A glycine near the end of one target helix leaves an opening among the larger side chains around it, and beside that helix runs the edge of a β-sheet. Together they form the site on the UPF0102 protein J4N31_05215 from a Chloroflexota bacterium, here paired with a 94-residue minibinder. All structures and binding effects that follow are inferred by computation, not observed.

Target sequence: MPSARSTLGTRGEALAAAHLEGLGMRIAARNYRSRYGEVDLVAHDGDTLVFVEVKTRRTSSYGTPEESVTPRKLDRLAKTAALYLQEHGLEQRPWRVDLLAIKLGKDGPSINHVRSIVERDPA

Starting binder: MISKEHLKKLGIKDSEDLLKIIDEALEELNKNYPIGEVLRIEIKGLEIAVKREEDGNVYVFIKKDENAMLAAISKDGEVEGFETQIQRPKDLNR

Structure prediction before any mutation:
């Protein structure tokens, strides 16, 4: 059987891109991969680089935990973002990581955009 | 297409003029914009963005204040509306 994950992920990324563009952002890259991990979308929000993790699901009964990104995933996202910035000469630009949690299906389809999931006060 | 019910979720009570604006935007998009390019409209506190995408869908984004929706309109005219919320993590520090 073909995997439903590839179809679900493709749908989620299209919705995420449309949402970000609706907010005025410009998509710079999709599915950027590094040795540390992957970033689903990279976008410009004016002068700010935004690295976006997209989580897509179909069920509503267990929604809240699936919207979280683990500390390990956050670390991998941050390292991948730093590599992207280095490769493109953008180290001096402000940047952040955002989460787009997308719920598909008849049970209240929604997009929850959580800004700056990496921008917490680590110091 | 996009229904009055979708617009009521954004707090838009008098939606007839907005639906006409969206229909005109979709016509202009189809006529004058390449696939993937965004047509944007700002009117009376509403931000509207429309785009045709390679997947065959038309995407319509509507924002009023802090509330937004994204609608995906298929080739067959089916509309899937997504209630959208934009927030920062409150007390999340992990």
């Amino acid at each position: 059987m073909p995997s439903a994950r590839s179809t679900l992920g493709t749908r989620g990324e299209a919705l995420a891109a449309a949402h970000l563009e609706g907010l005025g952002m410009r998509i710079a890259a999709r599915n950027y991969r590094s040795r540390y991990g992957e970033v689903d979308l990279v976008a410009h929000d004016g002068d700010t680089l935004v690295f976006v993790e997209v989580k897509t699901r179909r069920t509503s009964s267990y929604g809240t935990p699936e919207e979280s990104v683990t500390p390990r995933k956050l670390d991998r996202l941050a390292k991948t973002a730093a590599l992207y910035l280095q490769e493109h000469g953008l180290e001096q630009r402000p940047w952040r990581v955002d989460l787009l949690a997308i719920k598909l299906g008849k049970d209240g389809p929604s997009i929850n955009h959580v800004r700056s999931i990496v921008e917490r006060d680590p110091a | 297409m996009i229904s009055k019910e979708h617009l009521k979720k954004l707090g838009i009570k008098d939606s007839e003029d907005l639906l006409k604006i969206i229909d005109e935007a979709l016509e202009e998009l189809n006529k004058n914009y390449p696939i993937g390019e965004v047509l944007r409209i700002e009117i009376k506190g509403l931000e509207i963005a429309v785009k045709r995408e390679e997947d065959g869908n038309v995407y319509v984004f509507i924002k009023k204040d802090e509330n937004a929706m994204l609608a995906a309109i298929s080739k067959d005219g089916e509309v899937e509306g997504f209630e959208t919320q934009i927030q920062r993590p409150k007390d999340l520090n992990r």

In the starting model, the binder's sheet covers the target helix around L15, A18, H19, G22 and L23, while its fifth strand pairs with the target's edge strand. Each trial mutates the running best and is compared with it.

## Trial 1: D65G and P89Y

D65G with P89Y is predicted to favor binding and becomes the running best. Binder loop position 65 makes no lasting contact either way. Tyrosine 89 keeps proline's contacts with target V114 and I117, trades S116 for E66, and adds a backbone hydrogen bond to R115. Binder L92 also reaches target V114. Restoring the amide hydrogen that proline lacks plausibly extends the strand pairing, though neither mutation is isolated.

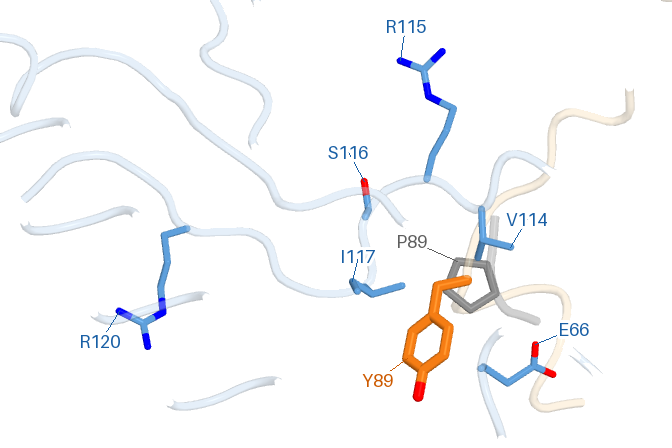
P89Y near target E66, V114, R115 and I117, with the old side chain gray, the new one orange and target residues blue. The close-ups each come from a single predicted structure, whose polar contacts are dashed; a bond that most other predictions lack is treated as absent in the text.

## Trial 2: Q87N and Y89K

Q87N with Y89K is a probable impairment. Asparagine preserves the fifth strand's hydrogen bonds to target N112, H113 and R115. Lysine keeps the R115 backbone bond but loses target V114 and E66, and binder V38 leaves target E21. Losing the ring's hydrophobic cover may be the cost.

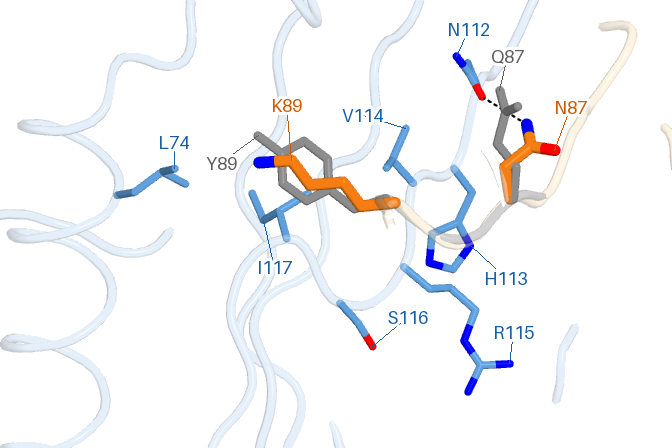
Y89K and Q87N beside target N112 through I117.

## Trial 3: V38K and L70I

With V38K and L70I, predicted affinity falls sharply. In the binder loop, lysine only grazes target E21, which valine rested against. On the fourth strand, isoleucine keeps target A18 but exchanges L15 and I111 for H19, perhaps because its branched shape bridges helix and strand poorly. Binder E53 also approaches the like-charged target E21. Either mutation could be responsible.

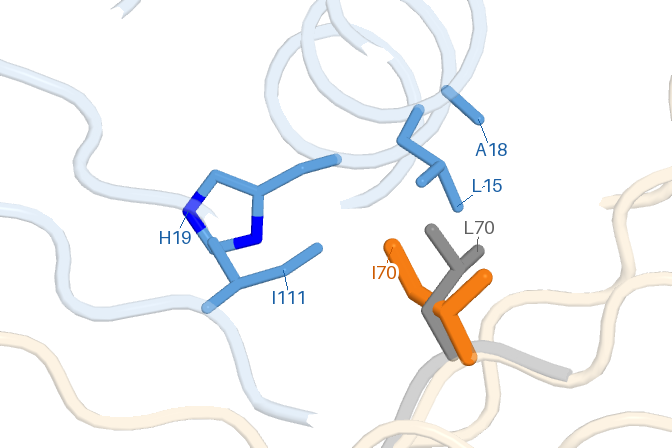
L70I among target L15, A18, H19 and I111.

## Trial 4: Y89F

Y89F has a neutral predicted influence on binding. Phenylalanine gives up target E66 but retains V114, I117 and the R115 backbone bond, so the hydroxyl appears dispensable. The running best keeps tyrosine.

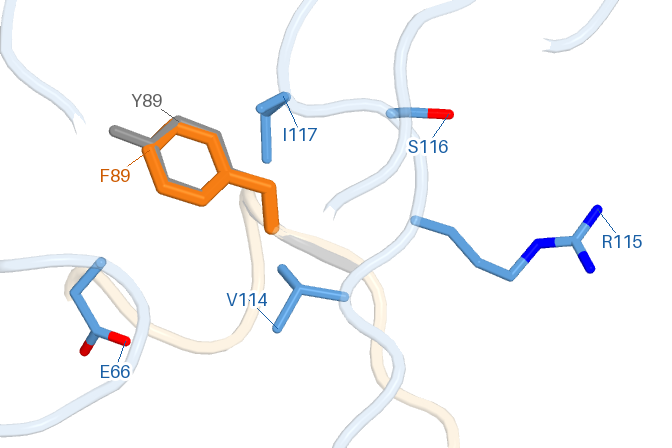
Y89F with target E66, V114, R115 and I117.

## Trial 5: T84V

T84V is a probable improvement and joins the running best. On the fifth strand, threonine lies against target H19 and I111, whereas valine only brushes them, so the contacts do not explain the gain. Valine's strand preference, or removal of a partly buried hydroxyl, might.

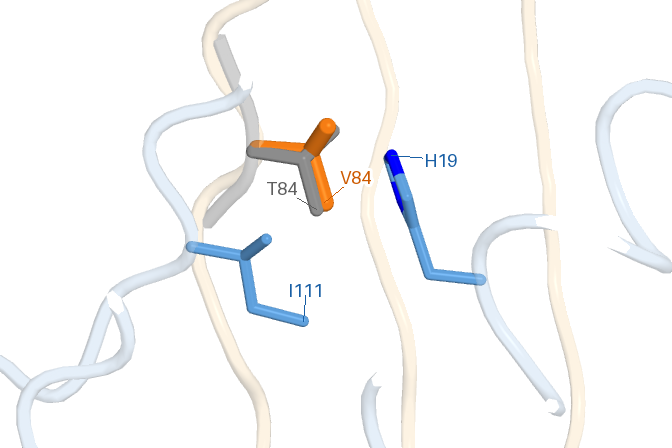
T84V beside target H19 and I111.

## Trial 6: F61Q and Q85I

The F61Q and Q85I variant's computed affinity drops steeply. On the third strand, phenylalanine covers target H19, G22 and L23. Glutamine stays over G22 and hydrogen-bonds to H19 but loses L23. Since isoleucine 85 preserves the backbone bonds to target I111 and H113, I suspect the missing ring, whose flat face suits the opening over glycine.

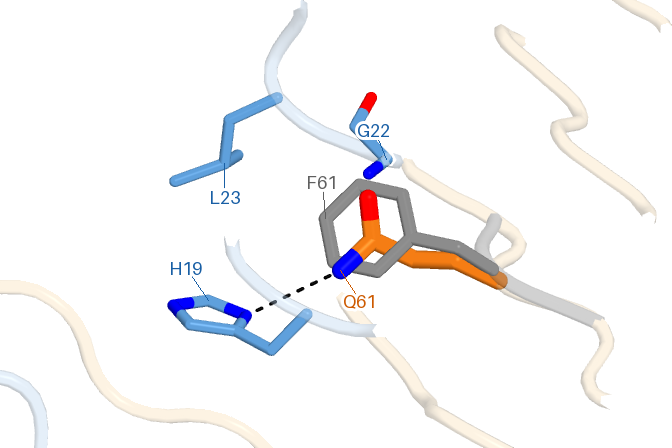
F61Q over target H19, G22 and L23.

## Trial 7: K75P

K75P is predicted to leave binding essentially unchanged and is not retained. Neither residue holds a contact with the target, and this binder loop seems to accommodate proline.

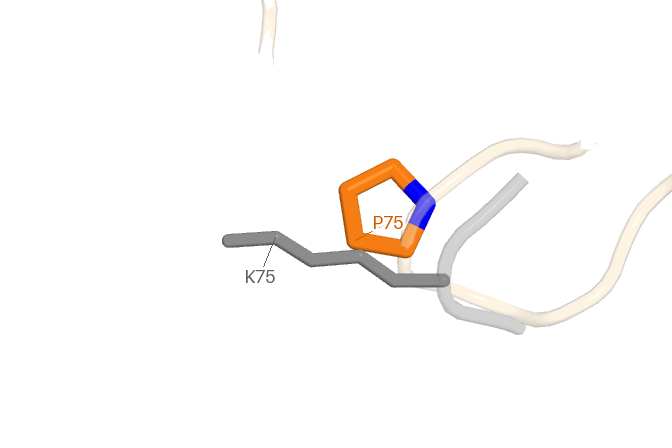
K75P, with no target residue near enough to draw.

## Trial 8: L92M

L92M is a probable wash, so leucine stays. In this binder loop, both hydrophobic side chains lie against target E66 and V114. A new salt bridge between binder R88 and target E119 brings no evident benefit.

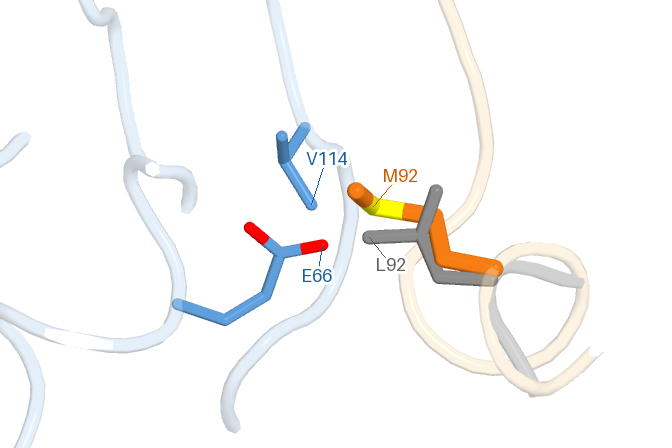
L92M against target E66 and V114.

## Trial 9: F61N and E83F

With F61N and E83F, modelled affinity decreases greatly. Asparagine touches only target G22, abandoning H19 and L23, and binder L70 loses target A18. Phenylalanine 83 maintains the backbone bonds to target P109 and I111. This again suggests that polar side chains cannot replace the ring at 61, although both tests include another mutation.

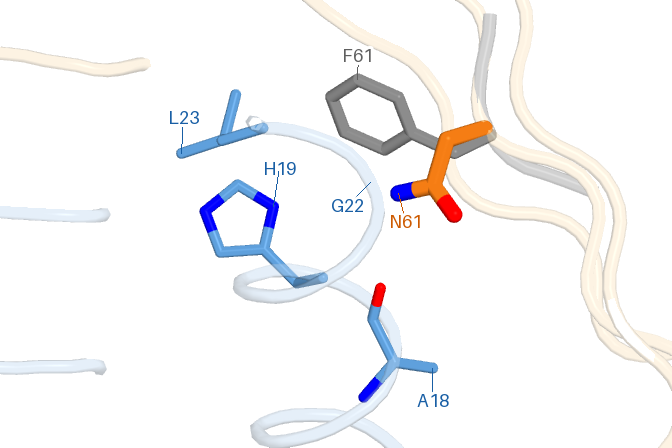
F61N near target A18, H19, G22 and L23.

## Trial 10: K63M and F82L

K63M with F82L is predicted to disfavor binding strongly. Methionine, like lysine, meets target L23 from the third strand. On the fifth, leucine keeps target L15, P109, S110 and I111 but falls short of L104, which suggests an underfilled hydrophobic pocket. A hydrogen bond gained from binder R40 to the target G22 backbone does not rescue the pair.

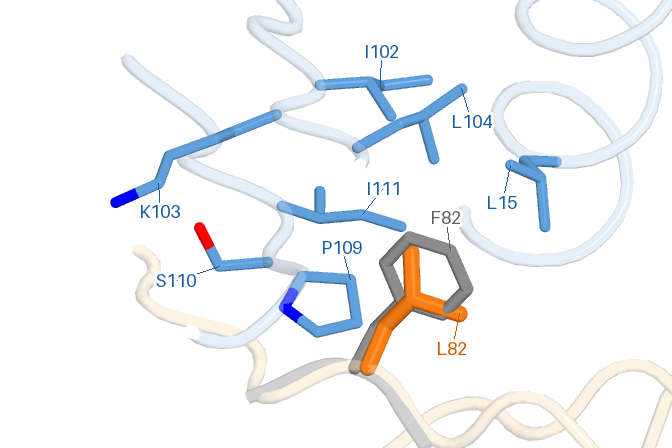
F82L among target L15, L104, P109, S110 and I111.

## Trial 11: Q87I

Q87I is probably a wash and is set aside. Isoleucine forfeits the hydrogen bond to target N112 while keeping the backbone pairing with H113 and R115. The main chain seems to do the work here, which makes Y89K the likelier liability in trial 2.

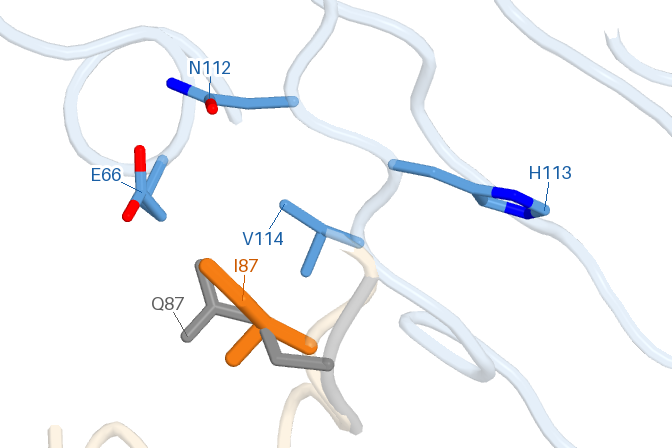
Q87I beside target N112, H113 and V114.

## Trial 12: R40L and L92M

The R40L and L92M variant's expected affinity is much lower. On the first strand, arginine hydrogen-bonds to the backbone of target E21, near the helix's C-terminal end, where a positive charge is generally welcome. Leucine makes no lasting contact. Methionine 92 keeps target E66 and loses V114, but L92M alone looks neutral, which points to R40L.

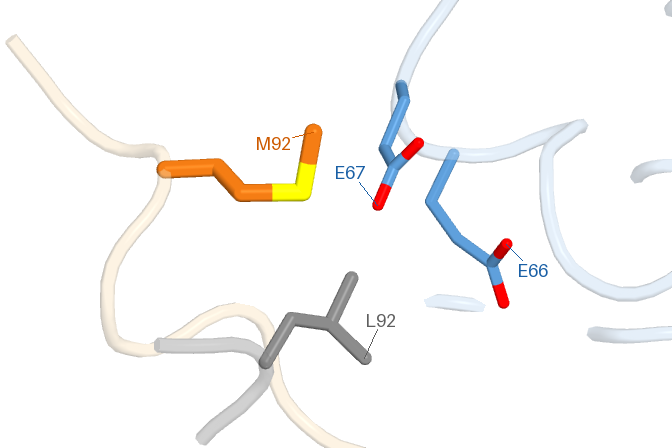
L92M near target E66 and E67, with the old binder superposed on the new pose.

## Trial 13: I86Y and Q87K

I86Y with Q87K is predicted to have little influence on binding, and neither is kept. Tyrosine retains isoleucine's contacts with target H19, L23 and H113 but loses R115, while binder F61 slips off target H19. Lysine swaps the target N112 hydrogen bond for an E66 salt bridge, with backbone pairing intact. These changes may be minor or may cancel.

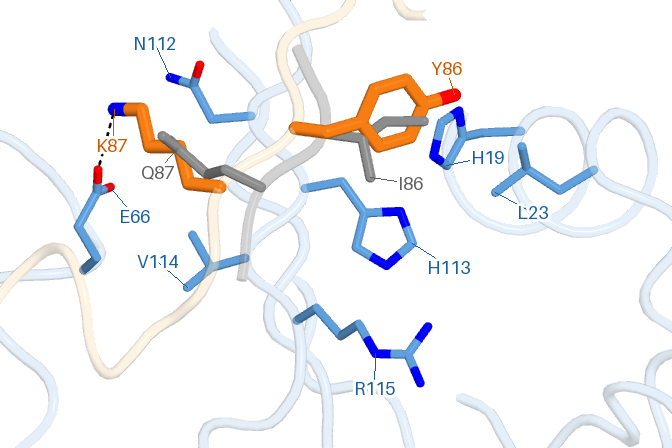
Q87K and I86Y with target H19, L23, E66, N112, H113 and R115.

## Trial 14: V50L and E53D

V50L with E53D is a probable improvement, and both enter the running best. They sit on the binder's second strand, where position 50 has no persistent target contact before or after, and shortening 53 removes only a glancing one with target R30. The contacts offer no explanation, and neither mutation can be credited alone.

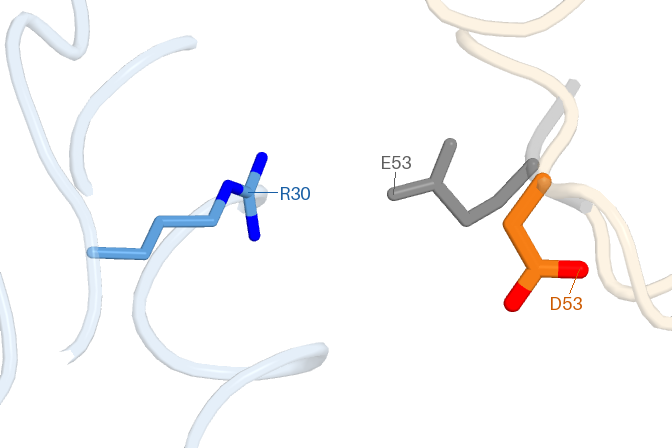
E53D near target R30.

## Trial 15: Y59V

The Y59V variant's predicted affinity decreases sharply. From the third strand, tyrosine covers target L15 and A18, whereas valine meets only L8. Neighbors shift too: binder V38 loses target E21 and binder L70 loses target I111, despite new contacts from binder R40 and V84. The large ring probably helps seat the sheet on the helix.

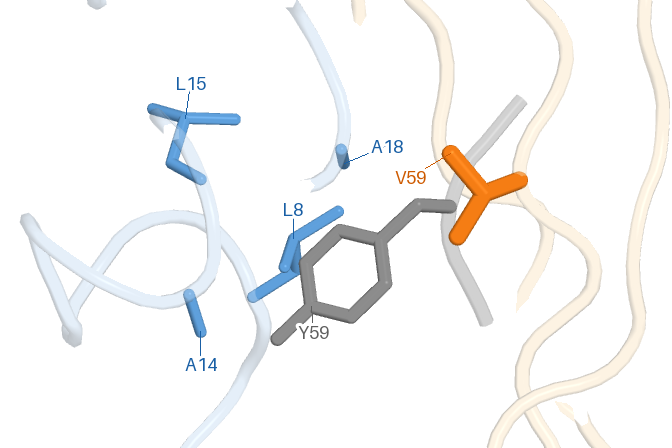
Y59V near target L8, A14, L15 and A18.

## Trial 16: K63R and F82M

K63R with F82M is predicted to disfavor binding. Arginine preserves the contact with target L23, but methionine loses L104 and I111, and binder V38 leaves target E21. Both replacements of F82 thus miss L104, consistent with a need for the ring, though each accompanies a change at 63.

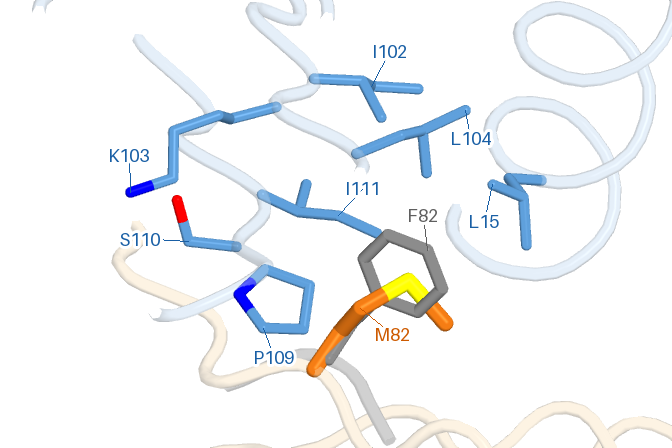
F82M among target L15, L104, P109, S110 and I111.

## Trial 17: E83Q

E83Q is a probable wash, so glutamate remains. The fifth strand's backbone bonds to target P109 and I111 persist, and the charge appears unimportant.

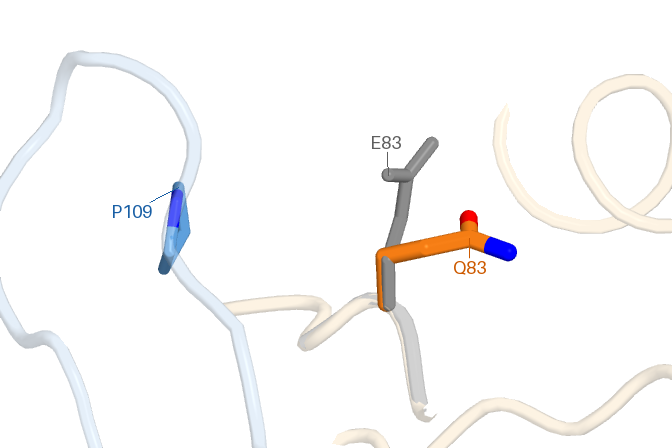
E83Q beside target P109.

## What the target wants

The best design carries V50L, E53D, D65G, T84V and P89Y. It is predicted to bind far better than the start, with a confidently modelled interface.

Final binder: MISKEHLKKLGIKDSEDLLKIIDEALEELNKNYPIGEVLRIEIKGLEIALKRDEDGNVYVFIKKGENAMLAAISKDGEVEGFEVQIQRYKDLNR

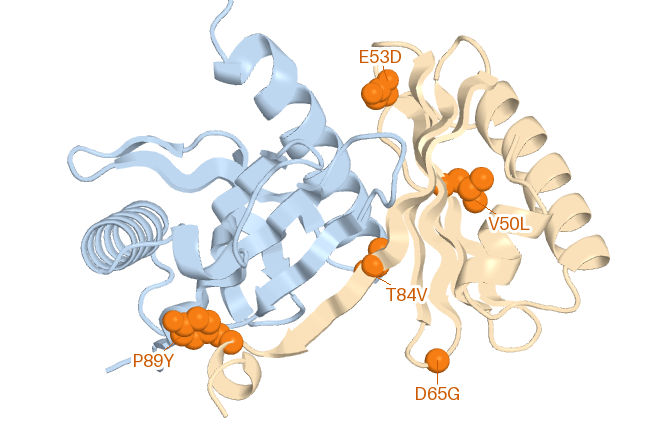
The final complex, with the target pale blue, the binder pale orange and side chains that differ from the start as orange spheres.

The predictions favor a binder strand paired with the target backbone from P109 to R115. Binder positions 83, 85, 87 and 89 supply those bonds, and side chains look fairly flexible at 83 and 87. Position 89 fares best with an aromatic residue over target V114 and I117, and valine is preferred to threonine at 84.

Over the helix and adjoining pocket, they favor rings: binder Y59 on target L15 and A18, F61 across H19, G22 and L23, and F82 reaching L104. Binder L70 and I86 add hydrophobic cover between helix and strand, while binder R40 supplies a hydrogen bond to the target E21 backbone. Only Y59 among these rings is tested alone, but the pattern argues against shrinking any of them, making 61 polar, or replacing R40 with a hydrophobic residue.